Antibody substitutions against a Salibacter nucleotidyltransferase domain

This site asks a binder to cover greasy side chains while satisfying charges of both signs. A helix presents isoleucine, leucine, phenylalanine and methionine, with carboxylates and arginines close by. The target is a nucleotidyltransferase domain-containing protein from Salibacter, and the binder is an antibody Fv. Every structure and effect described here is computed, and none has been confirmed by experiment.

Target sequence: MDHGLTQFTIDRIREILGRYPQVQKAILIGDRARGDYGDKTDIELALEGKDIDISLLFMIDNDLVDLLLPYEVDLIRFSRVKNPELKKHIEEEGETLFEK

Starting design: VH: EVKLEESGGGLVQPGGSMKLSCVASGFTSKLYAINWVRQSPEKGLEWVAEIQFDKYNVVTYYAESVKGRFTISSDKSKRSVYLQMNNLRAEDTGIYFCSLLPSLDSYWGQGTLVTVSS VL: QAVVTQESALTTSPGETVTLTCRSSTGAVTIYNFANWVQEKPDHLFTGLIGGTSHRIPGVPARFSGSLIGDKAALTITGAQTDDEAIYFCALHYNDLWVFGGGTKLTVL

In silico complex, binder last:
């Protein structure tokens, strides 16, 4: 799958996610997962795991901001996805970037 | 500069209803959540409710003492968060603040007084 | 329901170092409780000091620091000033719920 991210960027994201035991899996979704991206297209990650609360997303976001990427990394919790179209997109077009 | 302003407090009888407003402005980073917190002489600070801004969902949580009676909501077009309080009790008396507890810009409003008394 | 416990009062003097603590009834406080420290000055003026255990809020003086000490969250004031006389609250996060401590009245003589 072509998402336009360098291996260096992927490795840095994986290292950050690995700091948090609650995060079991992170799935790239959205325009990058569809191959529909430009240089500044945001990264969207659906996080799977146990007890992922809003404070954990805040802490992960703070670590990700320190990477100084030219785009944002949007975090969502997969367990909170209610929209069937979004759920289907994640399952059919999503790419796993991090798994324990 | 992040700024939070509460309004809507006043005097209400037990069993009554009241709606509080929190207007938020000046955000420079992602806003993850807004909380209502109340202060009383008897209990000090007590967390009341939280609204979380998930990208695809709005998620709400409540303290057990207010669950089923209070509803937190938001109106993005007015940059506002609300607390609807029903079936009010004397123990709900206090100064109500909205706050950005999980954010790096942990600012508090000036508070709005709610008095539940006969 | 979790209970968060703080010292009810502490007294210090200008220039001294003082540490306020925040204990959880459920066990050791960790970074996942996302400890927040808030200062209250007269007329209900609340100012956030520390978020996420140790992250100083922008504009907060460097003499304020947050940490975990043993099983507790801690707020340390290094070189206390008379302006630091206030009530200090901690809040701990438990799976989408916040619980406040009773507050510590800090007197600076």
């Amino acid at each position: 799958m072509d998402h336009g991210l360098t291996q260096f960027t992927i490795d840095r994201i994986r290292e950050i996610l690995g700091r948090y035991p609650q995060v079991q899996k992170a799935i790239l979704i959205g325009d990058r997962a569809r191959g529909d991206y430009g240089d500044k297209t945001d990264i969207e990650l659906a996080l799977e795991g146990k007890d992922i609360d809003i404070s954990l997303l805040f802490m992960i976001d703070n670590d990700l901001v320190d990477l100084l990427l030219p785009y944002e990394v949007d975090l969502i919790r997969f367990s909170r996805v209610k929209n069937p179209e979004l759920k289907k997109h994640i399952e059919e077009e999503g790419e796993t970037l991090f798994e324990k | 500069e992040v700024k939070l302003e509460e309004s809507g407090g006043g005097l209400v009888q037990p069993g009554g209803s009241m709606k509080l407003s929190c207007v938020a402005s000046g955000f420079t980073s992602k806003l993850y959540a807004i909380n209502w917190v109340r202060q009383s002489p008897e209990k000090g600070l007590e967390w009341v409710a939280e609204i979380q801004f998930d990208k695809y969902n709005v998620v709400t949580y409540y303290a057990e003492s207010v669950k089923g009676r209070f509803t937190i909501s938001s109106d993005k077009s007015k940059r506002s968060v609300y607390l609807q309080m029903n079936n009010l009790r004397a123990e709900d008396t206090g100064i109500y603040f909205c706050s950005l507890l999980p954010s790096l810009d942990s600012y508090w409003g000036q508070g709005t007084l709610v008095t539940v008394s006969s | 329901q979790a209970v968060v416990t703080q010292e009810s009062a502490l007294t210090t003097s200008p220039g001294e170092t003082v540490t306020l603590t925040c204990r959880s009834s459920t066990g050791a406080v960790t970074i996942y409780n996302f400890a927040n420290w808030v200062q209250e000055k007269p007329d209900h003026l609340f100012t956030g000091l520390i978020g996420g255990t140790s992250h100083r809020i922008p504009g907060v003086p460097a003499r304020f620091s947050g940490s975990l000490i043993g099983d507790k969250a801690a707020l340390t004031i290094t070189g206390a000033q008379t302006d630091d006389e206030a009530i200090y609250f901690c809040a701990l996060h438990y799976n989408d719920l916040w619980v406040f401590g009773g507050g510590t009245k800090l007197t600076v003589l």

H: and L: mark the antibody's heavy and light chains, each numbered sequentially; residues without a prefix belong to the target. Each trial modifies the working design, meaning the best one so far.

Trial 1. Q: In CDR-H2, H:Q52 rests against I54 and hydrogen-bonds to R77. Is H:Q52E predicted to engage the target more strongly? A: Yes, much more strongly, and it becomes the working design. Glutamate keeps the I54 contact and forms a salt bridge with R77. Adding a complementary charge without changing shape probably explains the gain, which comes despite H:K30 losing its bridges to D61 and D74.

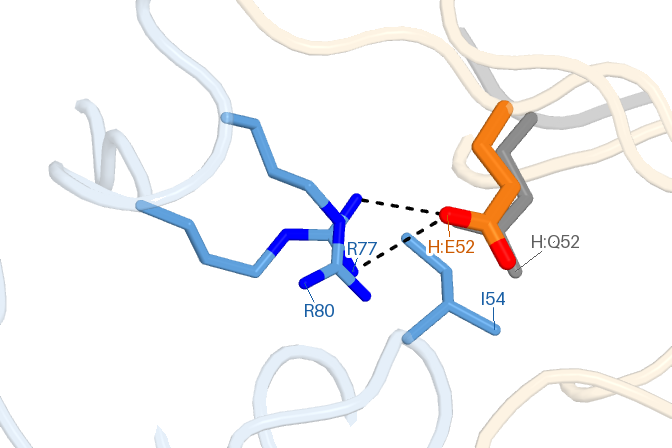
H:Q52E beside I54, R77 and R80, with the old side chain gray, the new one orange and target residues blue. Throughout, dashed lines are the polar contacts of just the one model drawn; the text goes by what most predictions agree on, which may be fewer bonds.

Trial 2. Q: L:H93 in CDR-L3 lies against D53 and S55, hydrogen-bonding to the latter. Would L:H93D be expected to bind better or worse than the working design? A: Far worse, by prediction. The hydrogen bond survives, but the new carboxylate sits near D53, as does that of L:D96. Repulsion among these acids is the likely cause.

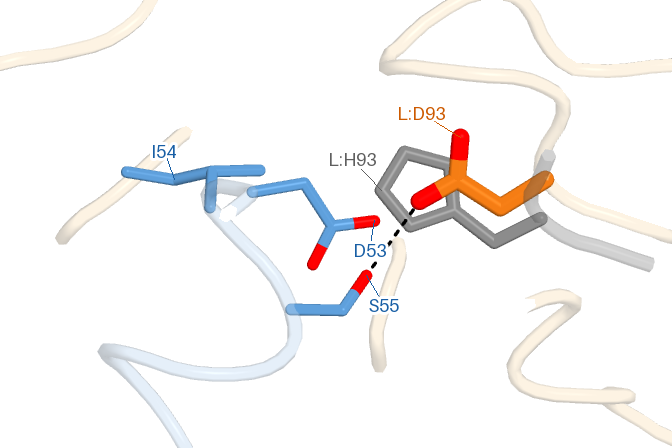
L:H93D with D53, I54 and S55.

Trial 3. Q: In CDR-H2, H:D54 pairs with R77, while H:Y56 hydrogen-bonds to E44 and lies against E44, I76 and L86. Is the antibody a worse predicted binder after H:D54E+H:Y56T? A: Yes, far worse. Glutamate retains the R77 bridge and adds a hydrogen bond to its backbone, but threonine reaches only L86. Losing the tyrosine's contacts is a plausible cause, though neither substitution is tested alone.

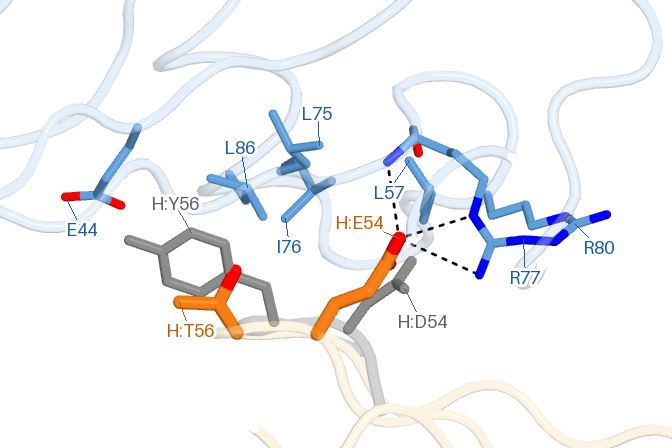
H:D54E+H:Y56T among E44, L57, L75, I76, R77, R80 and L86.

Trial 4. Q: H:Y56 spans E44, I76 and L86, and H:S103 in CDR-H3 just grazes F58. Would H:Y56W+H:S103V likely compromise the hold on the target? A: Yes, the predicted hold weakens greatly. Tryptophan covers I76 and L86 but loses E44, valine finds no lasting contact, and the antibody shifts on the target. The missing hydroxyl or the extra bulk may matter, but the two substitutions cannot be separated.

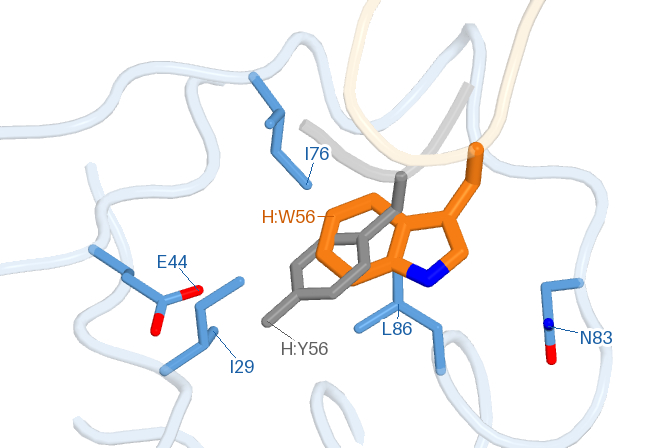
H:Y56W with I29, E44, I76, N83 and L86.

Trial 5. Q: H:D54 forms a salt bridge with R77. Would an H:D54R variant lose grip in the prediction? A: Yes, its computed grip loosens sharply. No reliable binding arrangement emerges, so new contacts cannot be described. Placing a long, positive side chain near R77 and R80 presumably turns attraction into repulsion.

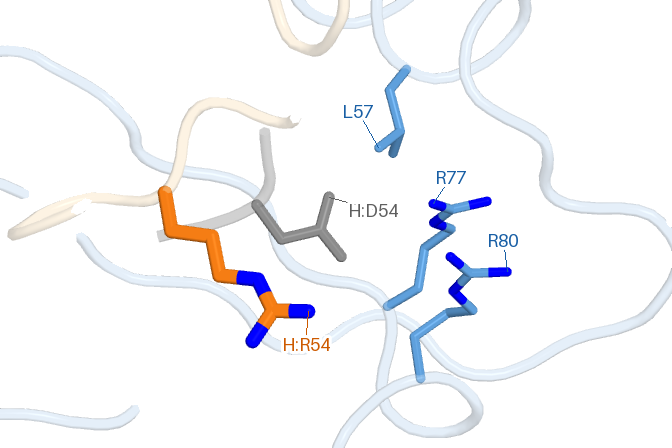
H:D54R near L57, R77 and R80.

Trial 6. Q: The ring of L:F34, in CDR-L1, covers S55, F58 and M59 on the helix. Is L:F34S predicted to engage the target more strongly? A: No, much less strongly. Serine hydrogen-bonds to D53 but abandons the ring's contacts, and heavy-chain bridges from H:D54 and H:K55 to R77 and D74 lapse. A small polar group probably cannot replace nonpolar cover here.

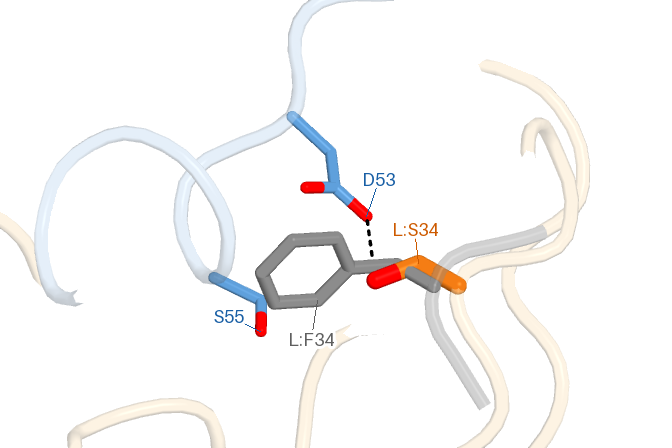
L:F34S with D53 and S55, the old binder overlaid on the new pose.

Trial 7. Q: H:S103 only brushes F58. Would H:S103N be expected to bind better or worse than the working design? A: Far worse, in the prediction. Asparagine has no stable partner, while H:P102 loses I54 and L:F34 loses F58. Neighbouring packing may be disturbed, but the contacts do not explain so large a drop.

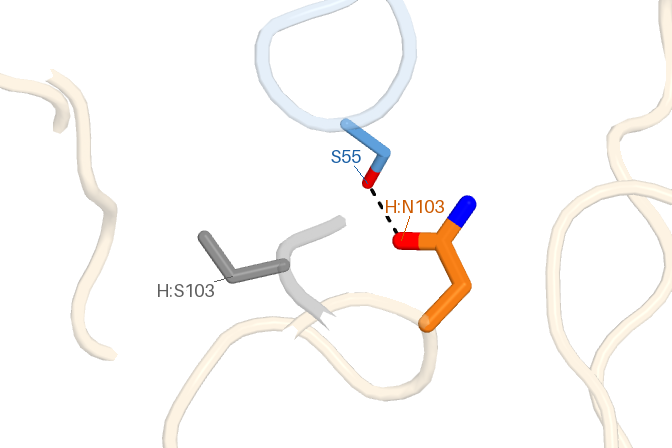
H:S103N near S55, the old binder overlaid on the new pose.

Trial 8. Q: L:F34 sits against S55, F58 and M59. Is the antibody a worse predicted binder after L:F34Y? A: Yes, it is modelled as binding worse. Tyrosine touches the same residues, so the contacts offer no clear explanation. Its hydroxyl gains no hydrogen bond to the target and may be costly to accommodate.

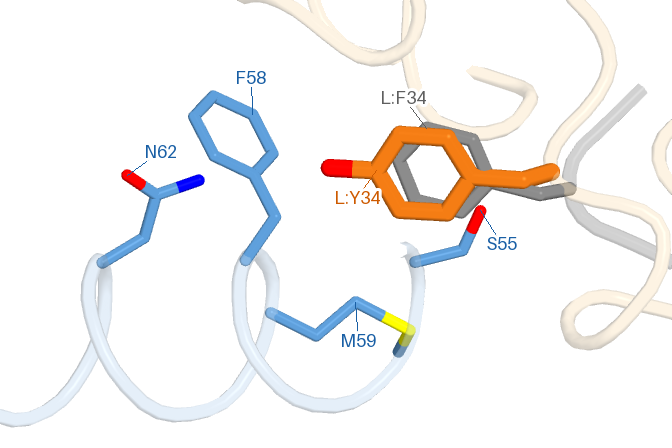
L:F34Y against S55, F58, M59 and N62.

Trial 9. Q: Would L:F34T, replacing that same ring over S55, F58 and M59, likely compromise the hold? A: Yes, the predicted hold weakens. Threonine hydrogen-bonds to S55 and still touches S55 and M59, but misses F58. Keeping some packing may be why it suffers less than serine. Together, the variants suggest a preference for a ring with no polar group.

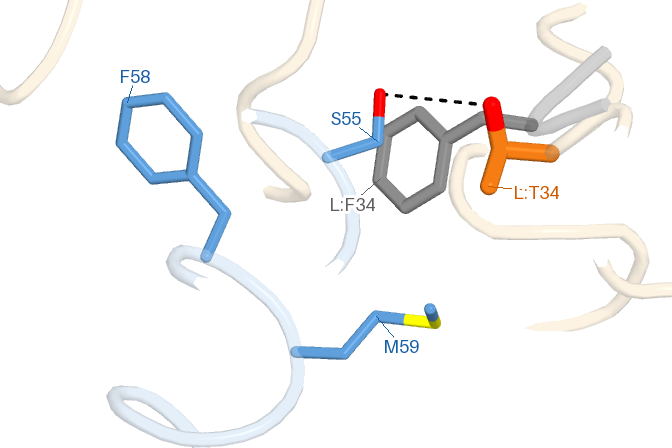
L:F34T against S55, F58 and M59.

Trial 10. Q: L:I31 in CDR-L1 makes only glancing contact with M59. Would an L:I31Y variant lose grip in the prediction? A: Yes, its computed grip loosens greatly. Tyrosine makes no consistent contact with the target. The contacts leave the large loss unexplained, although an effect on the loop's shape is possible.

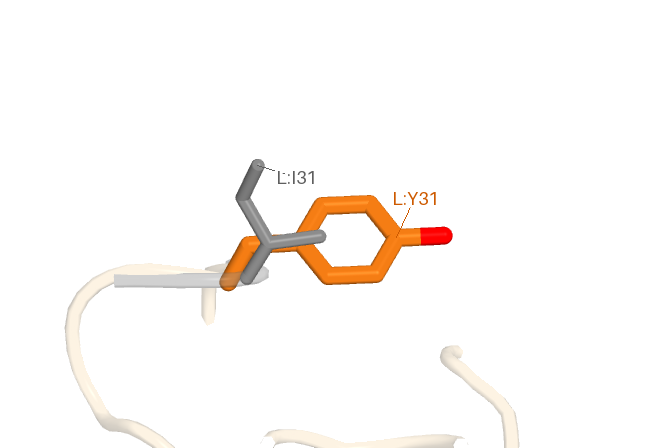
L:I31Y, with no target residue near enough to draw.

Trial 11. Q: H:P102 in CDR-H3 nestles against I54, S55 and F58. Is H:P102F predicted to engage the target more strongly? A: No, less strongly. Phenylalanine keeps only F58. H:L31 moves onto I54 and L57, while H:Y32 loses I54, F58 and its hydrogen bond to D61. The bulkier residue, without proline's backbone constraint, seems to rearrange the packing unfavorably.

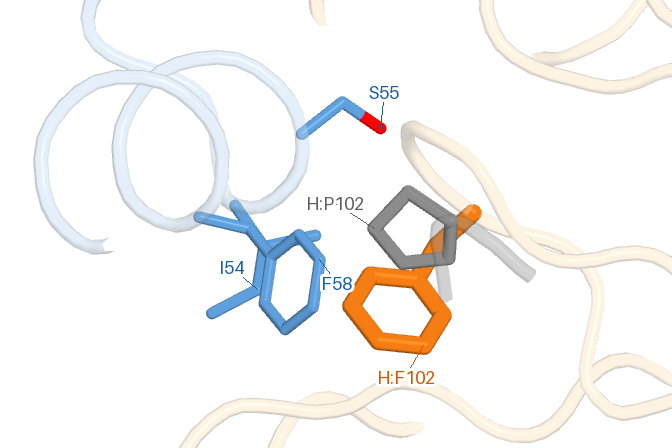
H:P102F with I54, S55 and F58.

Trial 12. Q: H:L104, also in CDR-H3, leans on F58. Would H:L104F be expected to bind better or worse than the working design? A: Better, by prediction, and it is carried forward. The ring keeps F58 and reaches N62, and H:K30 regains its bridge to D74. A broader nonpolar face probably covers this part of the helix more fully.

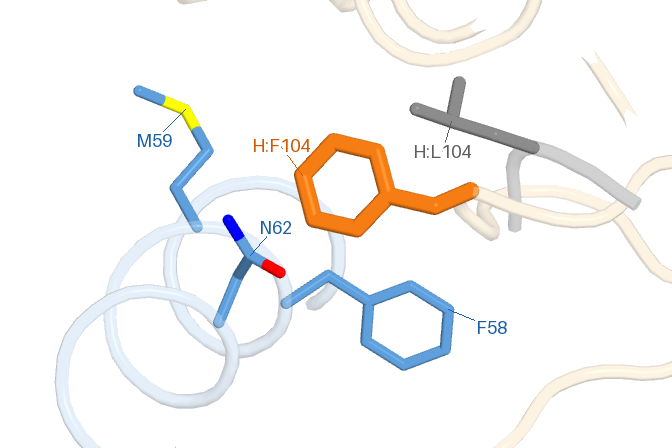
H:L104F with F58, M59 and N62.

Trial 13. Q: H:K30 in CDR-H1 now forms salt bridges with D42 and D74, while H:D105 in CDR-H3 has no regular target partner. Is the antibody a worse predicted binder after H:K30S+H:D105N? A: No, it is modelled as binding better, and both substitutions join the working design. Serine only skims D74, and asparagine stays out of steady contact. H:L101 gains F58 and H:F104 gains M59, while H:P102 leaves the helix. This repacking may help, and the lysine's ever-changing partners suggest a weak anchor, but neither substitution can be credited alone.

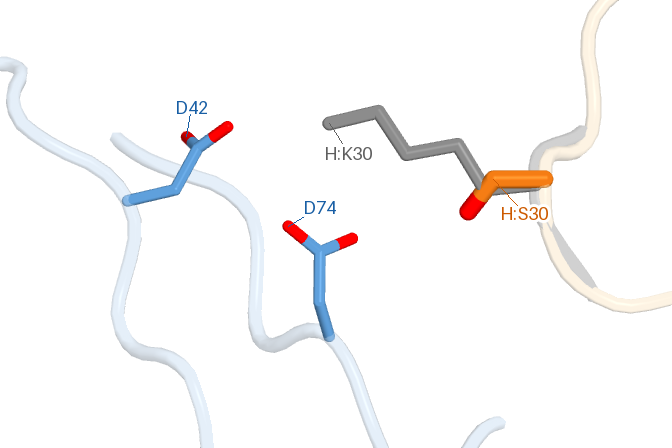
H:K30S near D42 and D74.

Trial 14. Q: H:S103 still has just a faint contact with F58. Would H:S103R likely compromise the hold? A: Unlikely; the predicted hold stays about the same, and the working design keeps serine. Arginine forms a salt bridge with D61 and lies against N62. The cost of desolvating and ordering a flexible side chain may cancel those gains.

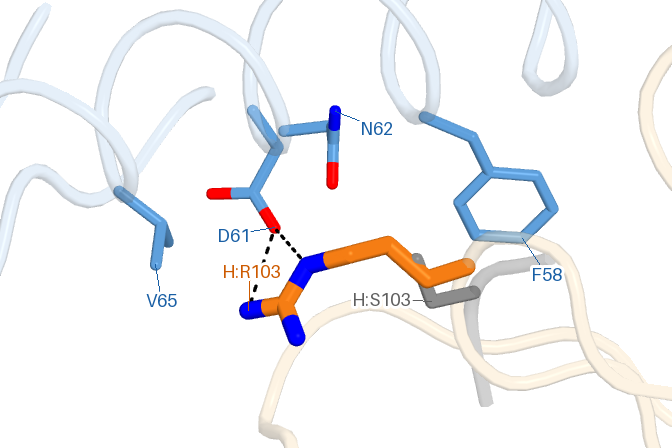
H:S103R with F58, D61, N62 and V65.

Trial 15. Q: H:K55 in CDR-H2 lies against E44 and D74 and pairs with their charges, while H:L101 in CDR-H3 touches F58. Would an H:K55G+H:L101Y variant lose grip in the prediction? A: Yes, its computed grip loosens sharply. Glycine merely grazes L75 and I76, whereas tyrosine keeps F58. Leaving the acids without their lysine is the likelier cause, though the tyrosine may contribute.

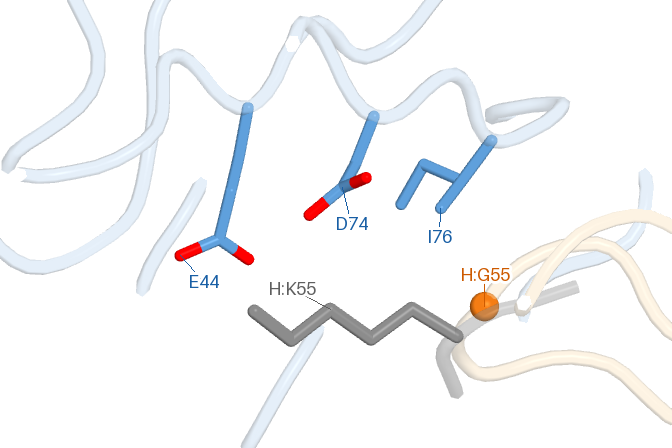
H:K55G near E44, D74 and I76.

Trial 16. Q: H:Y56 hydrogen-bonds to E44 and covers I76 and L86, and H:S103 brushes F58. Is H:Y56K+H:S103Y predicted to engage the target more strongly? A: No, much less strongly. The new lysine bridges to E44 and touches I76 and L86, and the new tyrosine meets F58 and M59. However, H:K55 loses E44, so the adjacent lysines may compete. The pairing prevents firm blame on either substitution.

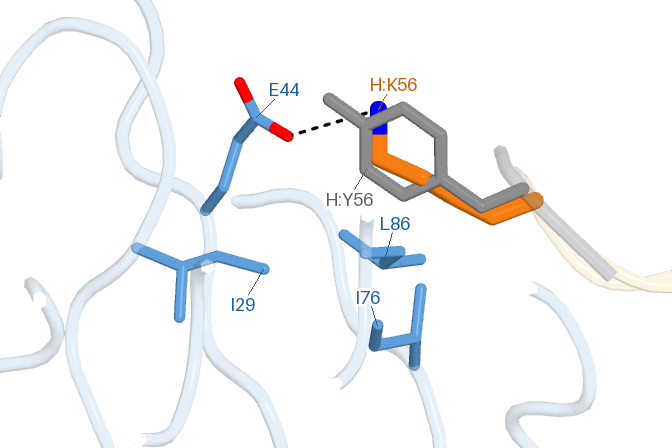
H:Y56K with I29, E44, I76 and L86.

Trial 17. Q: H:T28 in CDR-H1 has no persistent target contact, and L:Y32 in CDR-L1 rests on Q22, L56 and M59. Would H:T28A+L:Y32N be expected to bind better or worse than the working design? A: Neither; predicted binding is about the same, and the pair is not kept. Alanine also has no steady partner, while asparagine trades the ring's packing for a hydrogen bond to Q22. This edge seems tolerant, unless the two effects offset each other.

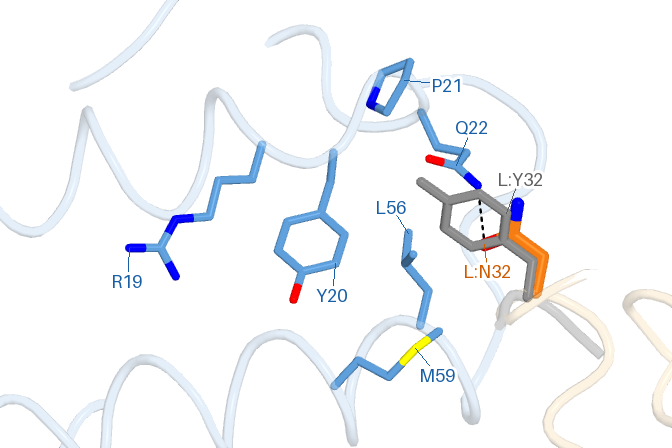
L:Y32N with R19, Y20, P21, Q22, L56 and M59.

Trial 18. Q: L:Y32 lies against Q22, L56 and M59. Is the antibody a worse predicted binder after L:Y32F? A: No, it is modelled as binding about the same, so tyrosine stays. Phenylalanine preserves those contacts and adds Y20, suggesting that the hydroxyl contributes little.

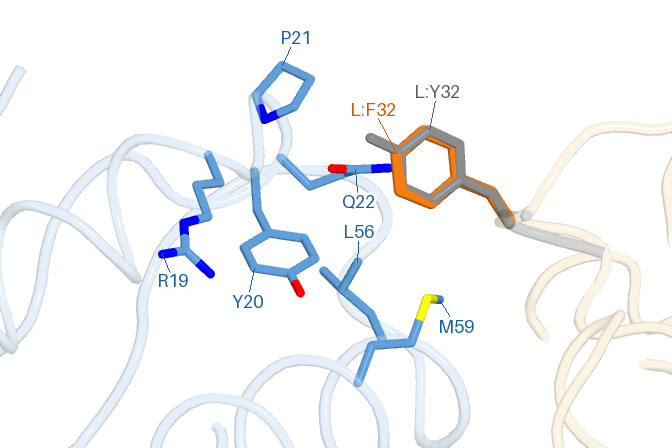
L:Y32F with R19, Y20, P21, Q22, L56 and M59.

The best design comes from trial 13 and carries H:K30S+H:Q52E+H:L104F+H:D105N. It is predicted to bind far better than the start, with a confidently modelled interface.

Final design: VH: EVKLEESGGGLVQPGGSMKLSCVASGFTSSLYAINWVRQSPEKGLEWVAEIEFDKYNVVTYYAESVKGRFTISSDKSKRSVYLQMNNLRAEDTGIYFCSLLPSFNSYWGQGTLVTVSS VL: QAVVTQESALTTSPGETVTLTCRSSTGAVTIYNFANWVQEKPDHLFTGLIGGTSHRIPGVPARFSGSLIGDKAALTITGAQTDDEAIYFCALHYNDLWVFGGGTKLTVL

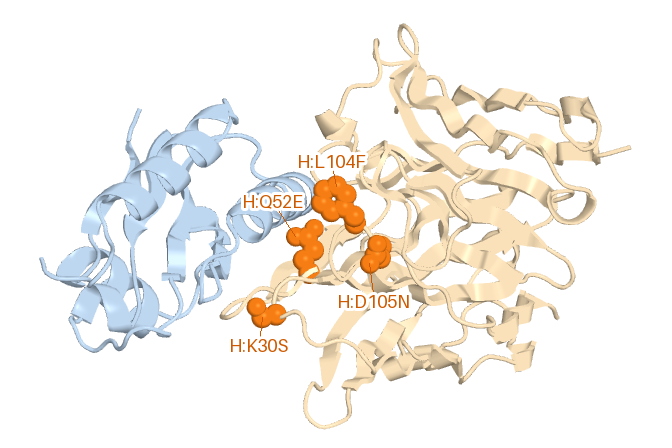
The final complex, with the target pale blue, the binder pale orange and side chains that differ from the start as orange spheres.

What does this target want? The predictions favor matched charges in CDR-H2, above all glutamate at H:52 facing R77. They also support lysine at H:55 for E44 and D74, and tyrosine at H:56 to hydrogen-bond to E44 while covering I76 and L86, although those two positions change only in paired substitutions. Along the helix they favor nonpolar cover: phenylalanine at both L:34 and H:104 over F58 and M59, with H:L31 and H:L101 also meeting F58. Histidine at L:93 suits D53 and S55.

The predictions disfavor like charges, whether an acid at L:93 or arginine at H:54. They also argue against hydroxyl-bearing residues at L:34, aromatic replacements for H:P102 or L:I31, and asparagine at H:103. L:32 appears permissive, and H:30 can do without lysine, at least alongside H:D105N. A new salt bridge need not improve predicted binding, so each one has to be weighed against its cost and the contacts it displaces.